# Mutating a minibinder against a bacterial radical SAM protein

The starting design is a 93-residue minibinder that rests its second, third and fourth helices against a bacterial radical SAM protein. All structures and binding effects here are computed; none is measured.

Target sequence: MRYIQSGMAVLFKPLKVKALPVHLILEPTTFCHLNCRMCKRAKYVTVPKHMAMDEFRTIFDQVKPLRLTLSGLGESLVNPALVDMIHYASRQGTVVSTTSSMALADIPMESLVKSGLKRLKVSLDAATPETYQEIRGLDLFGRVVDNIKAIVSMKQKTSTTGLHICLQVVIQSKNISQLSQIVELAADIGVNDVSFRLVGLAGIEEKRDELVAGLTPVVVVCQMKRARDTAGRLGMKTNLANLLTGTPWDVSCDKKYQNIRHCSFPWFSMYITVDGEVKPCCMFSYIDAGLGNLLQEDIHTVWNNSKYQQFRQILRQGKYPDARCQECVPERIFSLAGVFRRIGNRRRRIC

Starting design: MKKVKVRLSLKEVEALKDKNKFFKFMKDVVEGLEEENYLDAFLALSDAWKEGKDQSPEEYAEFLEDAFDSLDIEFDLGESGTKMSITVKDDEE

Co-folded model of the target and the binder:
Amino acid sequence: MRYIQSGMAVLFKPLKVKALPVHLILEPTTFCHLNCRMCKRAKYVTVPKHMAMDEFRTIFDQVKPLRLTLSGLGESLVNPALVDMIHYASRQGTVVSTTSSMALADIPMESLVKSGLKRLKVSLDAATPETYQEIRGLDLFGRVVDNIKAIVSMKQKTSTTGLHICLQVVIQSKNISQLSQIVELAADIGVNDVSFRLVGLAGIEEKRDELVAGLTPVVVVCQMKRARDTAGRLGMKTNLANLLTGTPWDVSCDKKYQNIRHCSFPWFSMYITVDGEVKPCCMFSYIDAGLGNLLQEDIHTVWNNSKYQQFRQILRQGKYPDARCQECVPERIFSLAGVFRRIGNRRRRIC
Amino acid sequence: MKKVKVRLSLKEVEALKDKNKFFKFMKDVVEGLEEENYLDAFLALSDAWKEGKDQSPEEYAEFLEDAFDSLDIEFDLGESGTKMSITVKDDEE
Repeated sequence: MRYIQSGMAVLFKPLKVKALPVHLILEPTTFCHLNCRMCKRAKYVTVPKHMAMDEFRTIFDQVKPLRLTLSGLGESLVNPALVDMIHYASRQGTVVSTTSSMALADIPMESLVKSGLKRLKVSLDAATPETYQEIRGLDLFGRVVDNIKAIVSMKQKTSTTGLHICLQVVIQSKNISQLSQIVELAADIGVNDVSFRLVGLAGIEEKRDELVAGLTPVVVVCQMKRARDTAGRLGMKTNLANLLTGTPWDVSCDKKYQNIRHCSFPWFSMYITVDGEVKPCCMFSYIDAGLGNLLQEDIHTVWNNSKYQQFRQILRQGKYPDARCQECVPERIFSLAGVFRRIGNRRRRIC
Repeated sequence: MKKVKVRLSLKEVEALKDKNKFFKFMKDVVEGLEEENYLDAFLALSDAWKEGKDQSPEEYAEFLEDAFDSLDIEFDLGESGTKMSITVKDDEE
């Protein structure tokens, strides 16, 4: 089983990995019509491009991943081939996810719902039109909410039970006071869950004051707890309990709780840019560290080449392969301070 | 949908610091889940091992509990003499 071989690779972290990557993250386009404050597209994309369907098949057929994430710097739904890519992968048993703002005027709702898509991650970082415009750059909150309601309705109309619709919220200064309200909105719309993460500054460090001013650990923990309580009251599933586990969240970019040794990406996952370039993860999409190109080279040549082995070796040594890895904000936080607090509490209860 | 329950003693947690024993344990736990969750489970459990393997058994059990909680796996840290068990029930709700 390829999953079991990937589990072995993740645990043992060999320099050469026997199993091909089970997870492919593929950037279908770099076109987008939004000007999001936290988005790196404006800084790093000069000439937008779509990946053509034949380029997609060339890459996909080599890897045949078990999971496919169609996401990148652009708005995925702007690629006219996106639904066809989802359908092609889904028919081969691949679990397909995609990310979208849902801010487009003409979304092919029925085709998207019937494509075999398993997870739609909707970027909605605001509970009000004013905050949405401040974050996303356009006055499109009403359209986004209406589009999410429309796809939820289409899912019900077509009796599509396999599609999971999730709101993705990037926590930042402008929305920190609205986390509970976003949960309430999610419940009103009828999405399946809400996923939160802190804004990442890698590649946009000059925007620190704009994005994280006033986000102290106390403020962030307080607002996350309020949102978690709201979610519990409304029966809305979130990742907030996981984010609140352990030590206080630190958004000042003091990196003591971001631990590179948890990075397993080059053992199970591969990121592909719109040009077919292989990167170890999405944080490298605009950094020089290209590992190969699957429009020009065979996956068996690339997956265990000298560049991949060097990247894996640096991670095995507990070192950062790139300085920007220090800015990585993991979805899962482990810390010894949190463990010590729980051990102290456990000792008191045992007695 | 499947529900997985894991029960360990601290003696067994200590034994699971060994990478090969942990891989066998991890594989058995993960195979009790729906296949769509296998990757996330391998990632969470591997992280728990990485953080906990050099700590006390009590600290390691905390890392395992965090990973199990994130995967909706029921975890019970039993008394001395408790035998390891991995139980899978199919819940049709």

Binder helix 2 lies along the target's nonpolar I4, M8, L11 and F12. Helix 3 stretches from the target's Y3 and R67 to its R261 and H262, while helix 4 forms salt bridges with target R342 and R346. Each mutant is made from, and compared with, the best design so far, called the incumbent.

## F22->M/N37->E

Q: Does F22->M/N37->E improve the binder's predicted affinity for the target?

A: Yes, predicted affinity improves, and both mutations pass into the new incumbent. In helix 2, F22 touches target L11, whereas the flexible M22 has no consistent partner in this model. Position 37, in helix 3, has none before or after.

Elsewhere, binder Y38 reaches target I4 and binder S46 hydrogen-bonds to the backbone of target V10, while binder E31 and K50 leave target I4 and R261, respectively. The benefit may be indirect, and neither mutation can be credited alone.

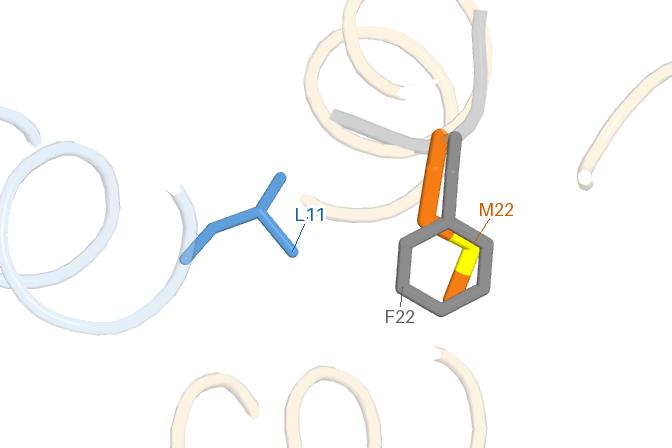
F22->M beside target L11, with the old side chain gray, the new one orange and the target blue. These views use one predicted model apiece and draw its polar contacts as dashes; the description keeps to bonds found in a majority of the models.

## F42->L

Q: Does F42->L weaken or strengthen the modelled association?

A: It greatly weakens it in the model, so the incumbent stays. F42, in helix 3, lies against target Y3, I4 and G7. Leucine keeps Y3 and G7 but misses I4, which binder Y38 also loses. Glycine leaves a hollow on the target helix, and a broad ring probably covers that area better than a smaller, branched side chain.

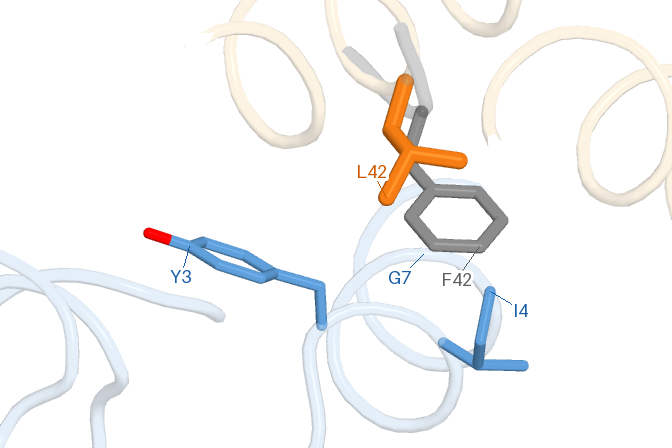
F42->L with target Y3, I4 and G7.

## L39->A

Q: True or false: with L39->A, the binder is predicted to bind less well than the incumbent.

A: True, predicted binding is far weaker, and L39 is retained. This helix 3 leucine nestles among target Y3, V22, R67 and F268. The mutant cannot be placed reliably on the target, so its contacts are unknown, but a methyl group is presumably too small to fill the site.

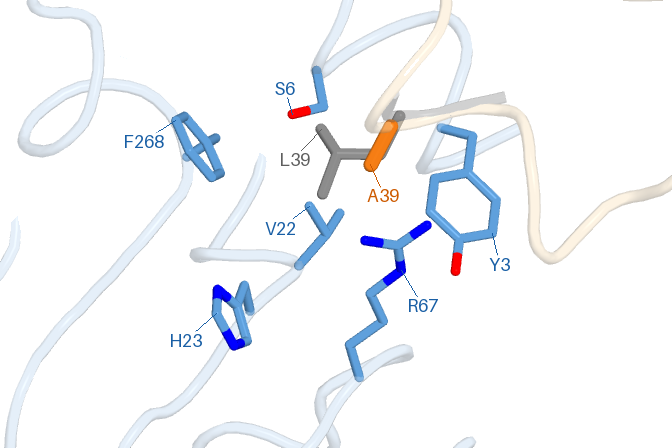
L39->A, overlaid on the incumbent's pose, with target Y3, V22, R67 and F268.

## F42->T

Q: Can you tell whether F42->T improves predicted affinity?

A: Predicted affinity drops sharply, and the mutant is set aside. Threonine touches target G7 and V10 but gives up the ring's contacts with Y3 and I4. The binder shifts, its Y38 leaving target I4 and its S46 leaving target V10 and L11. A short, polar side chain seems a poor substitute for a wide nonpolar face.

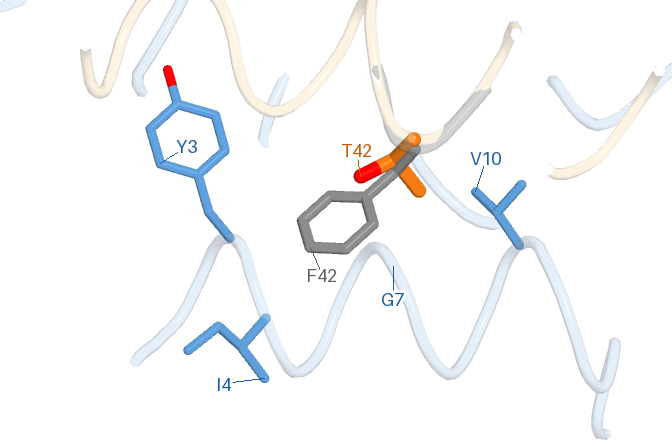
F42->T with target Y3, I4, G7 and V10.

## K50->Y

Q: Is K50->Y expected to weaken or strengthen the association?

A: It strengthens the predicted association, and this mutant becomes the incumbent. K50, in helix 3, touches only target H262. Tyrosine keeps that contact, adds target L11 and K13, and hydrogen-bonds to the L11 backbone. Its rigid ring and polar tip plausibly let it bridge these two stretches of the target.

The gain comes although the binder moves, separating its F63 from target V339 and breaking its D66 salt bridge to target R342.

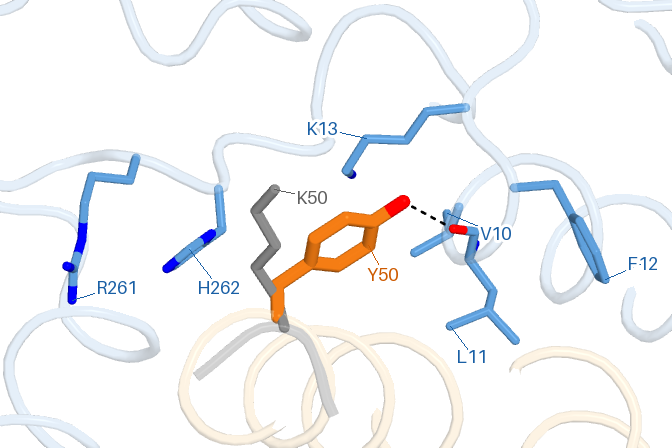
K50->Y with target L11, K13, H262 and their neighbours.

## Y60->K/S70->G

Q: True or false: with Y60->K/S70->G, modelled binding falls short of the incumbent's.

A: True, modelled binding is much weaker, and neither mutation is kept. Both sit in helix 4. Position 60 has no stable target contact either way, and glycine removes only S70's glancing touch on target N242. The binder shifts, its K19 and Y50 losing their packing against target L11 and its F42 losing target Y3.

The mutated residues' own contacts do not explain so large a drop. Either mutation might unsettle the binder's fold.

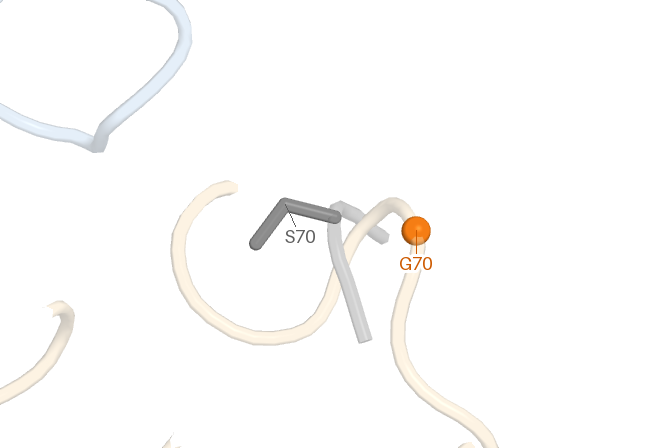
S70->G, with the old binder overlaid on the new pose and no target residue near enough to draw.

## Y50->L

Q: Does Y50->L raise the computed affinity?

A: No, computed affinity drops, so Y50 stays. Leucine still meets target H262 but loses target L11 and K13, including the backbone hydrogen bond. The binder moves, and its S46 loses the bond to target V10. Hydrophobicity alone apparently cannot replace tyrosine's reach and hydroxyl group.

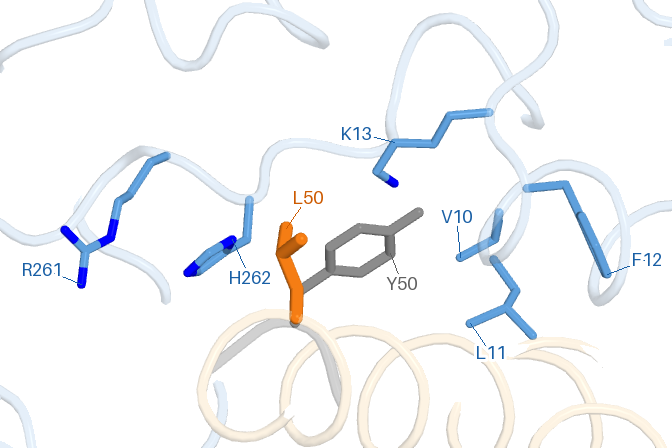
Y50->L with target V10, L11, K13 and H262.

## E65->R

Q: Does E65->R weaken or strengthen the predicted association?

A: It does neither appreciably, and the incumbent stands. The pose changes, but neither side chain at this helix 4 position holds on to the target, which may be why reversing the charge matters little.

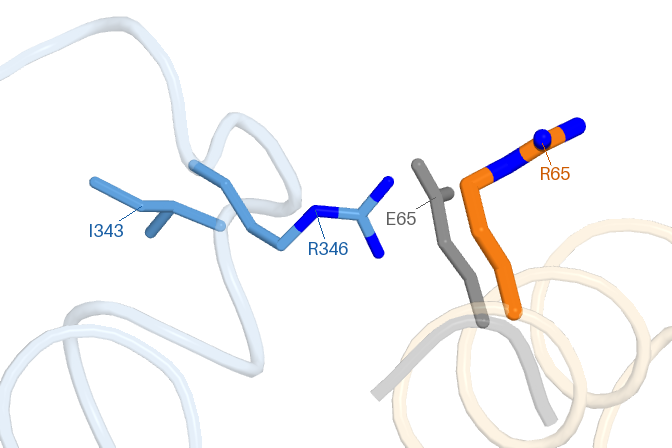
E65->R with target I343 and R346.

## A44->Y/L77->N

Q: True or false: with A44->Y/L77->N, the binder is no longer expected to bind as well as the incumbent.

A: False; predicted binding is about the same, and the pair is not adopted. The binder repositions, and Y44 in helix 3 only grazes target R332 and F334, where alanine has no lasting contact. Position 77, in strand 2, engages the target in neither form. The added bulk seems to find little to grip.

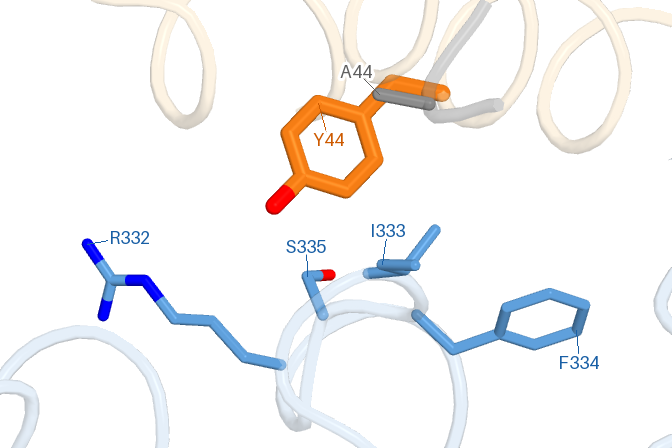
A44->Y with target R332, I333, F334 and S335.

## F23->S

Q: Would you expect F23->S to improve affinity?

A: No, predicted affinity is roughly steady, and F23 remains. In helix 2, the ring covers target G7, M8, L11 and F12, while serine keeps only M8 and F12. Binder K27 and F42 both pick up target M8, perhaps compensating. A well-packed residue is not necessarily indispensable.

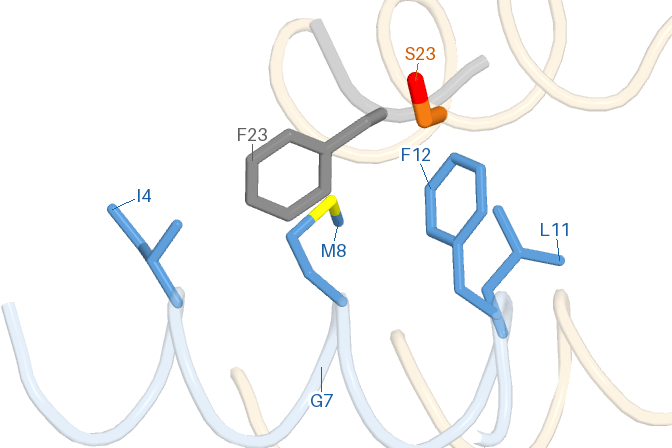
F23->S with target G7, M8, L11 and F12.

## L39->R/F63->I

Q: Does L39->R/F63->I weaken or strengthen the computed association?

A: It weakens the computed association, and the incumbent holds. Arginine keeps leucine's contacts with target Y3, R67 and F268 and hydrogen-bonds to target H23, but loses target V22 and brings positive charge close to R67. The binder shifts, and its D40 loses the salt bridge to R67.

Position 63, in helix 4, has no regular target partner in either design. Charge repulsion is a likely cause, though this mutant does not separate the two mutations.

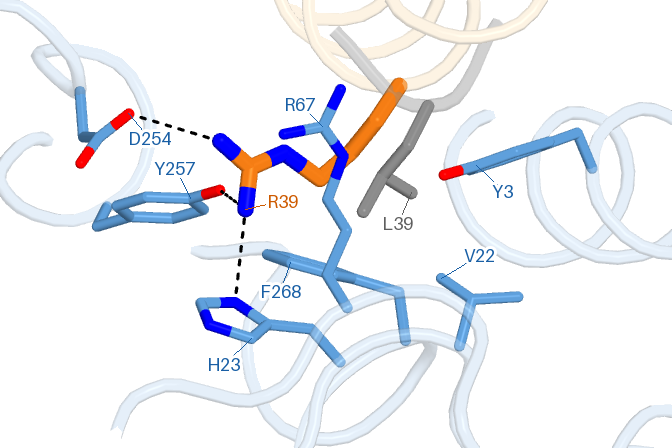
L39->R with target Y3, V22, H23, R67 and F268.

## W49->Y

Q: True or false: W49->Y leaves predicted binding weaker than the incumbent's.

A: False; it is predicted to bind about as well, and W49 is kept. Either ring at this helix 3 position leans on target L11, so the smaller one appears sufficient. That holds even though the binder moves, its K19 leaving target L11 and its K27 leaving target I4.

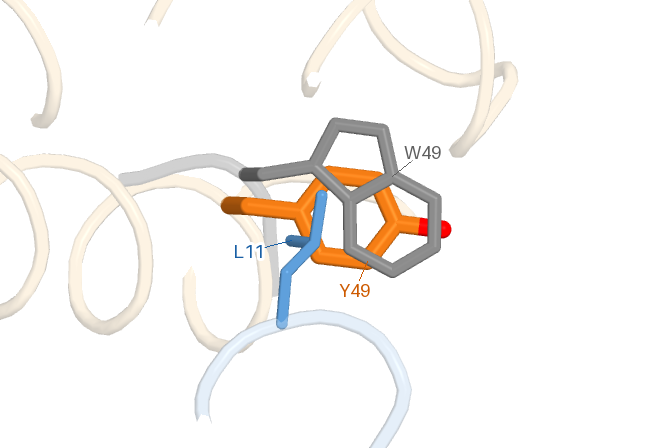
W49->Y with target L11.

## L10->K

Q: Does L10->K improve the modelled affinity?

A: No, modelled affinity is about level, and the incumbent is unchanged. Binder position 10 lies in helix 1, away from the interface, and neither leucine nor lysine finds a target partner.

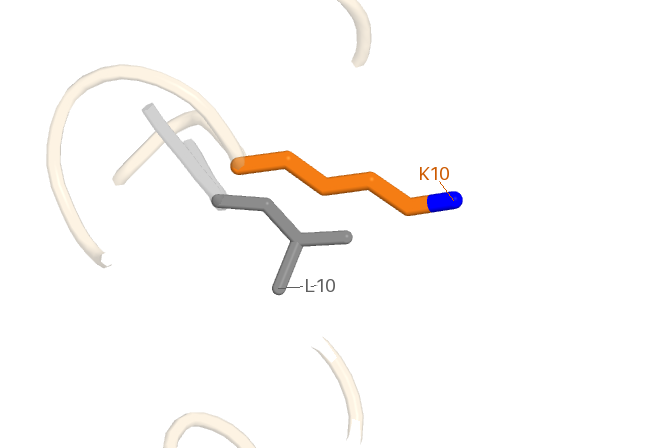
L10->K, with no target residue close enough to show.

## F63->K

Q: Is F63->K predicted to weaken or strengthen the association?

A: Neither, to any clear degree, so F63 stays. Although it touches the target in the starting design, it has no persistent contact in the incumbent, and lysine makes none, which probably explains the tolerance. The binder shifts, and its E51 stops packing against target H262.

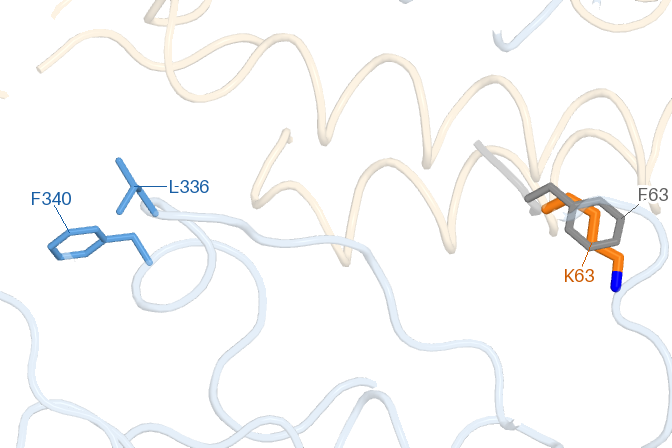
F63->K with target L336 and F340.

## F42->G

Q: True or false: with F42->G, computed binding falls below the incumbent's.

A: True, computed binding is far weaker, and the mutant is discarded. The ring's contacts with target Y3, I4 and G7 vanish, the binder moves, and glycine merely brushes target V10. Lost packing is again the likely reason, and glycine may also loosen helix 3.

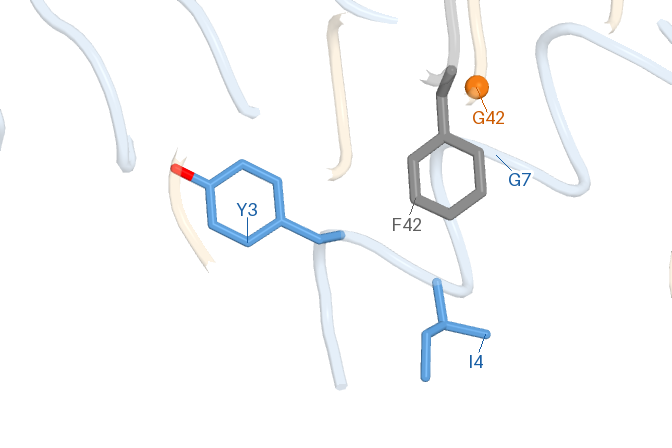
F42->G with target Y3, I4 and G7.

## The resulting design

The overall best carries F22->M/N37->E/K50->Y and is predicted to bind far better than the start, with a confidently modelled interface.

Final sequence: MKKVKVRLSLKEVEALKDKNKMFKFMKDVVEGLEEEEYLDAFLALSDAWYEGKDQSPEEYAEFLEDAFDSLDIEFDLGESGTKMSITVKDDEE

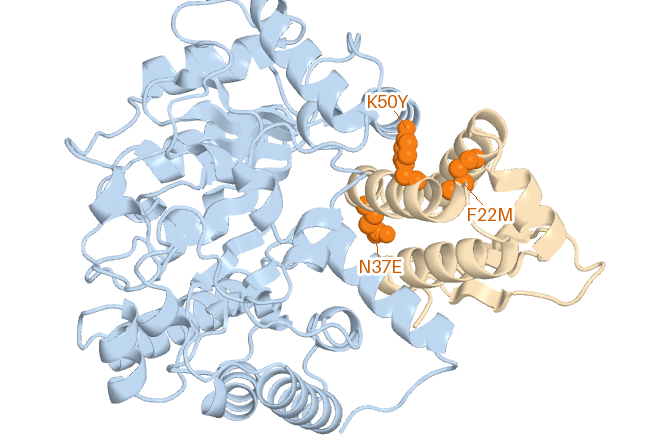
The whole final complex, with the target pale blue, the binder pale orange and the side chains of F22->M/N37->E/K50->Y as orange spheres.

## What this target wants from a binder

The predictions favor an interface carried by binder helix 3. They prefer leucine at 39, among target Y3, V22, R67 and F268; phenylalanine at 42, over target Y3, I4 and G7; and tyrosine at 50, linking target L11 and K13 with H262. Binder D40's salt bridge to target R67 and binder S46's hydrogen bond to target V10 accompany these anchors, and binder M22 and E37 are favored as a pair.

Binder positions 10, 23, 44, 49, 63, 65 and 77 each tolerate a substitution without predicted gain. The models argue against shrinking 39 or 42, trading Y50 for leucine, combining Y60->K with S70->G and, probably, placing positive charge beside target R67.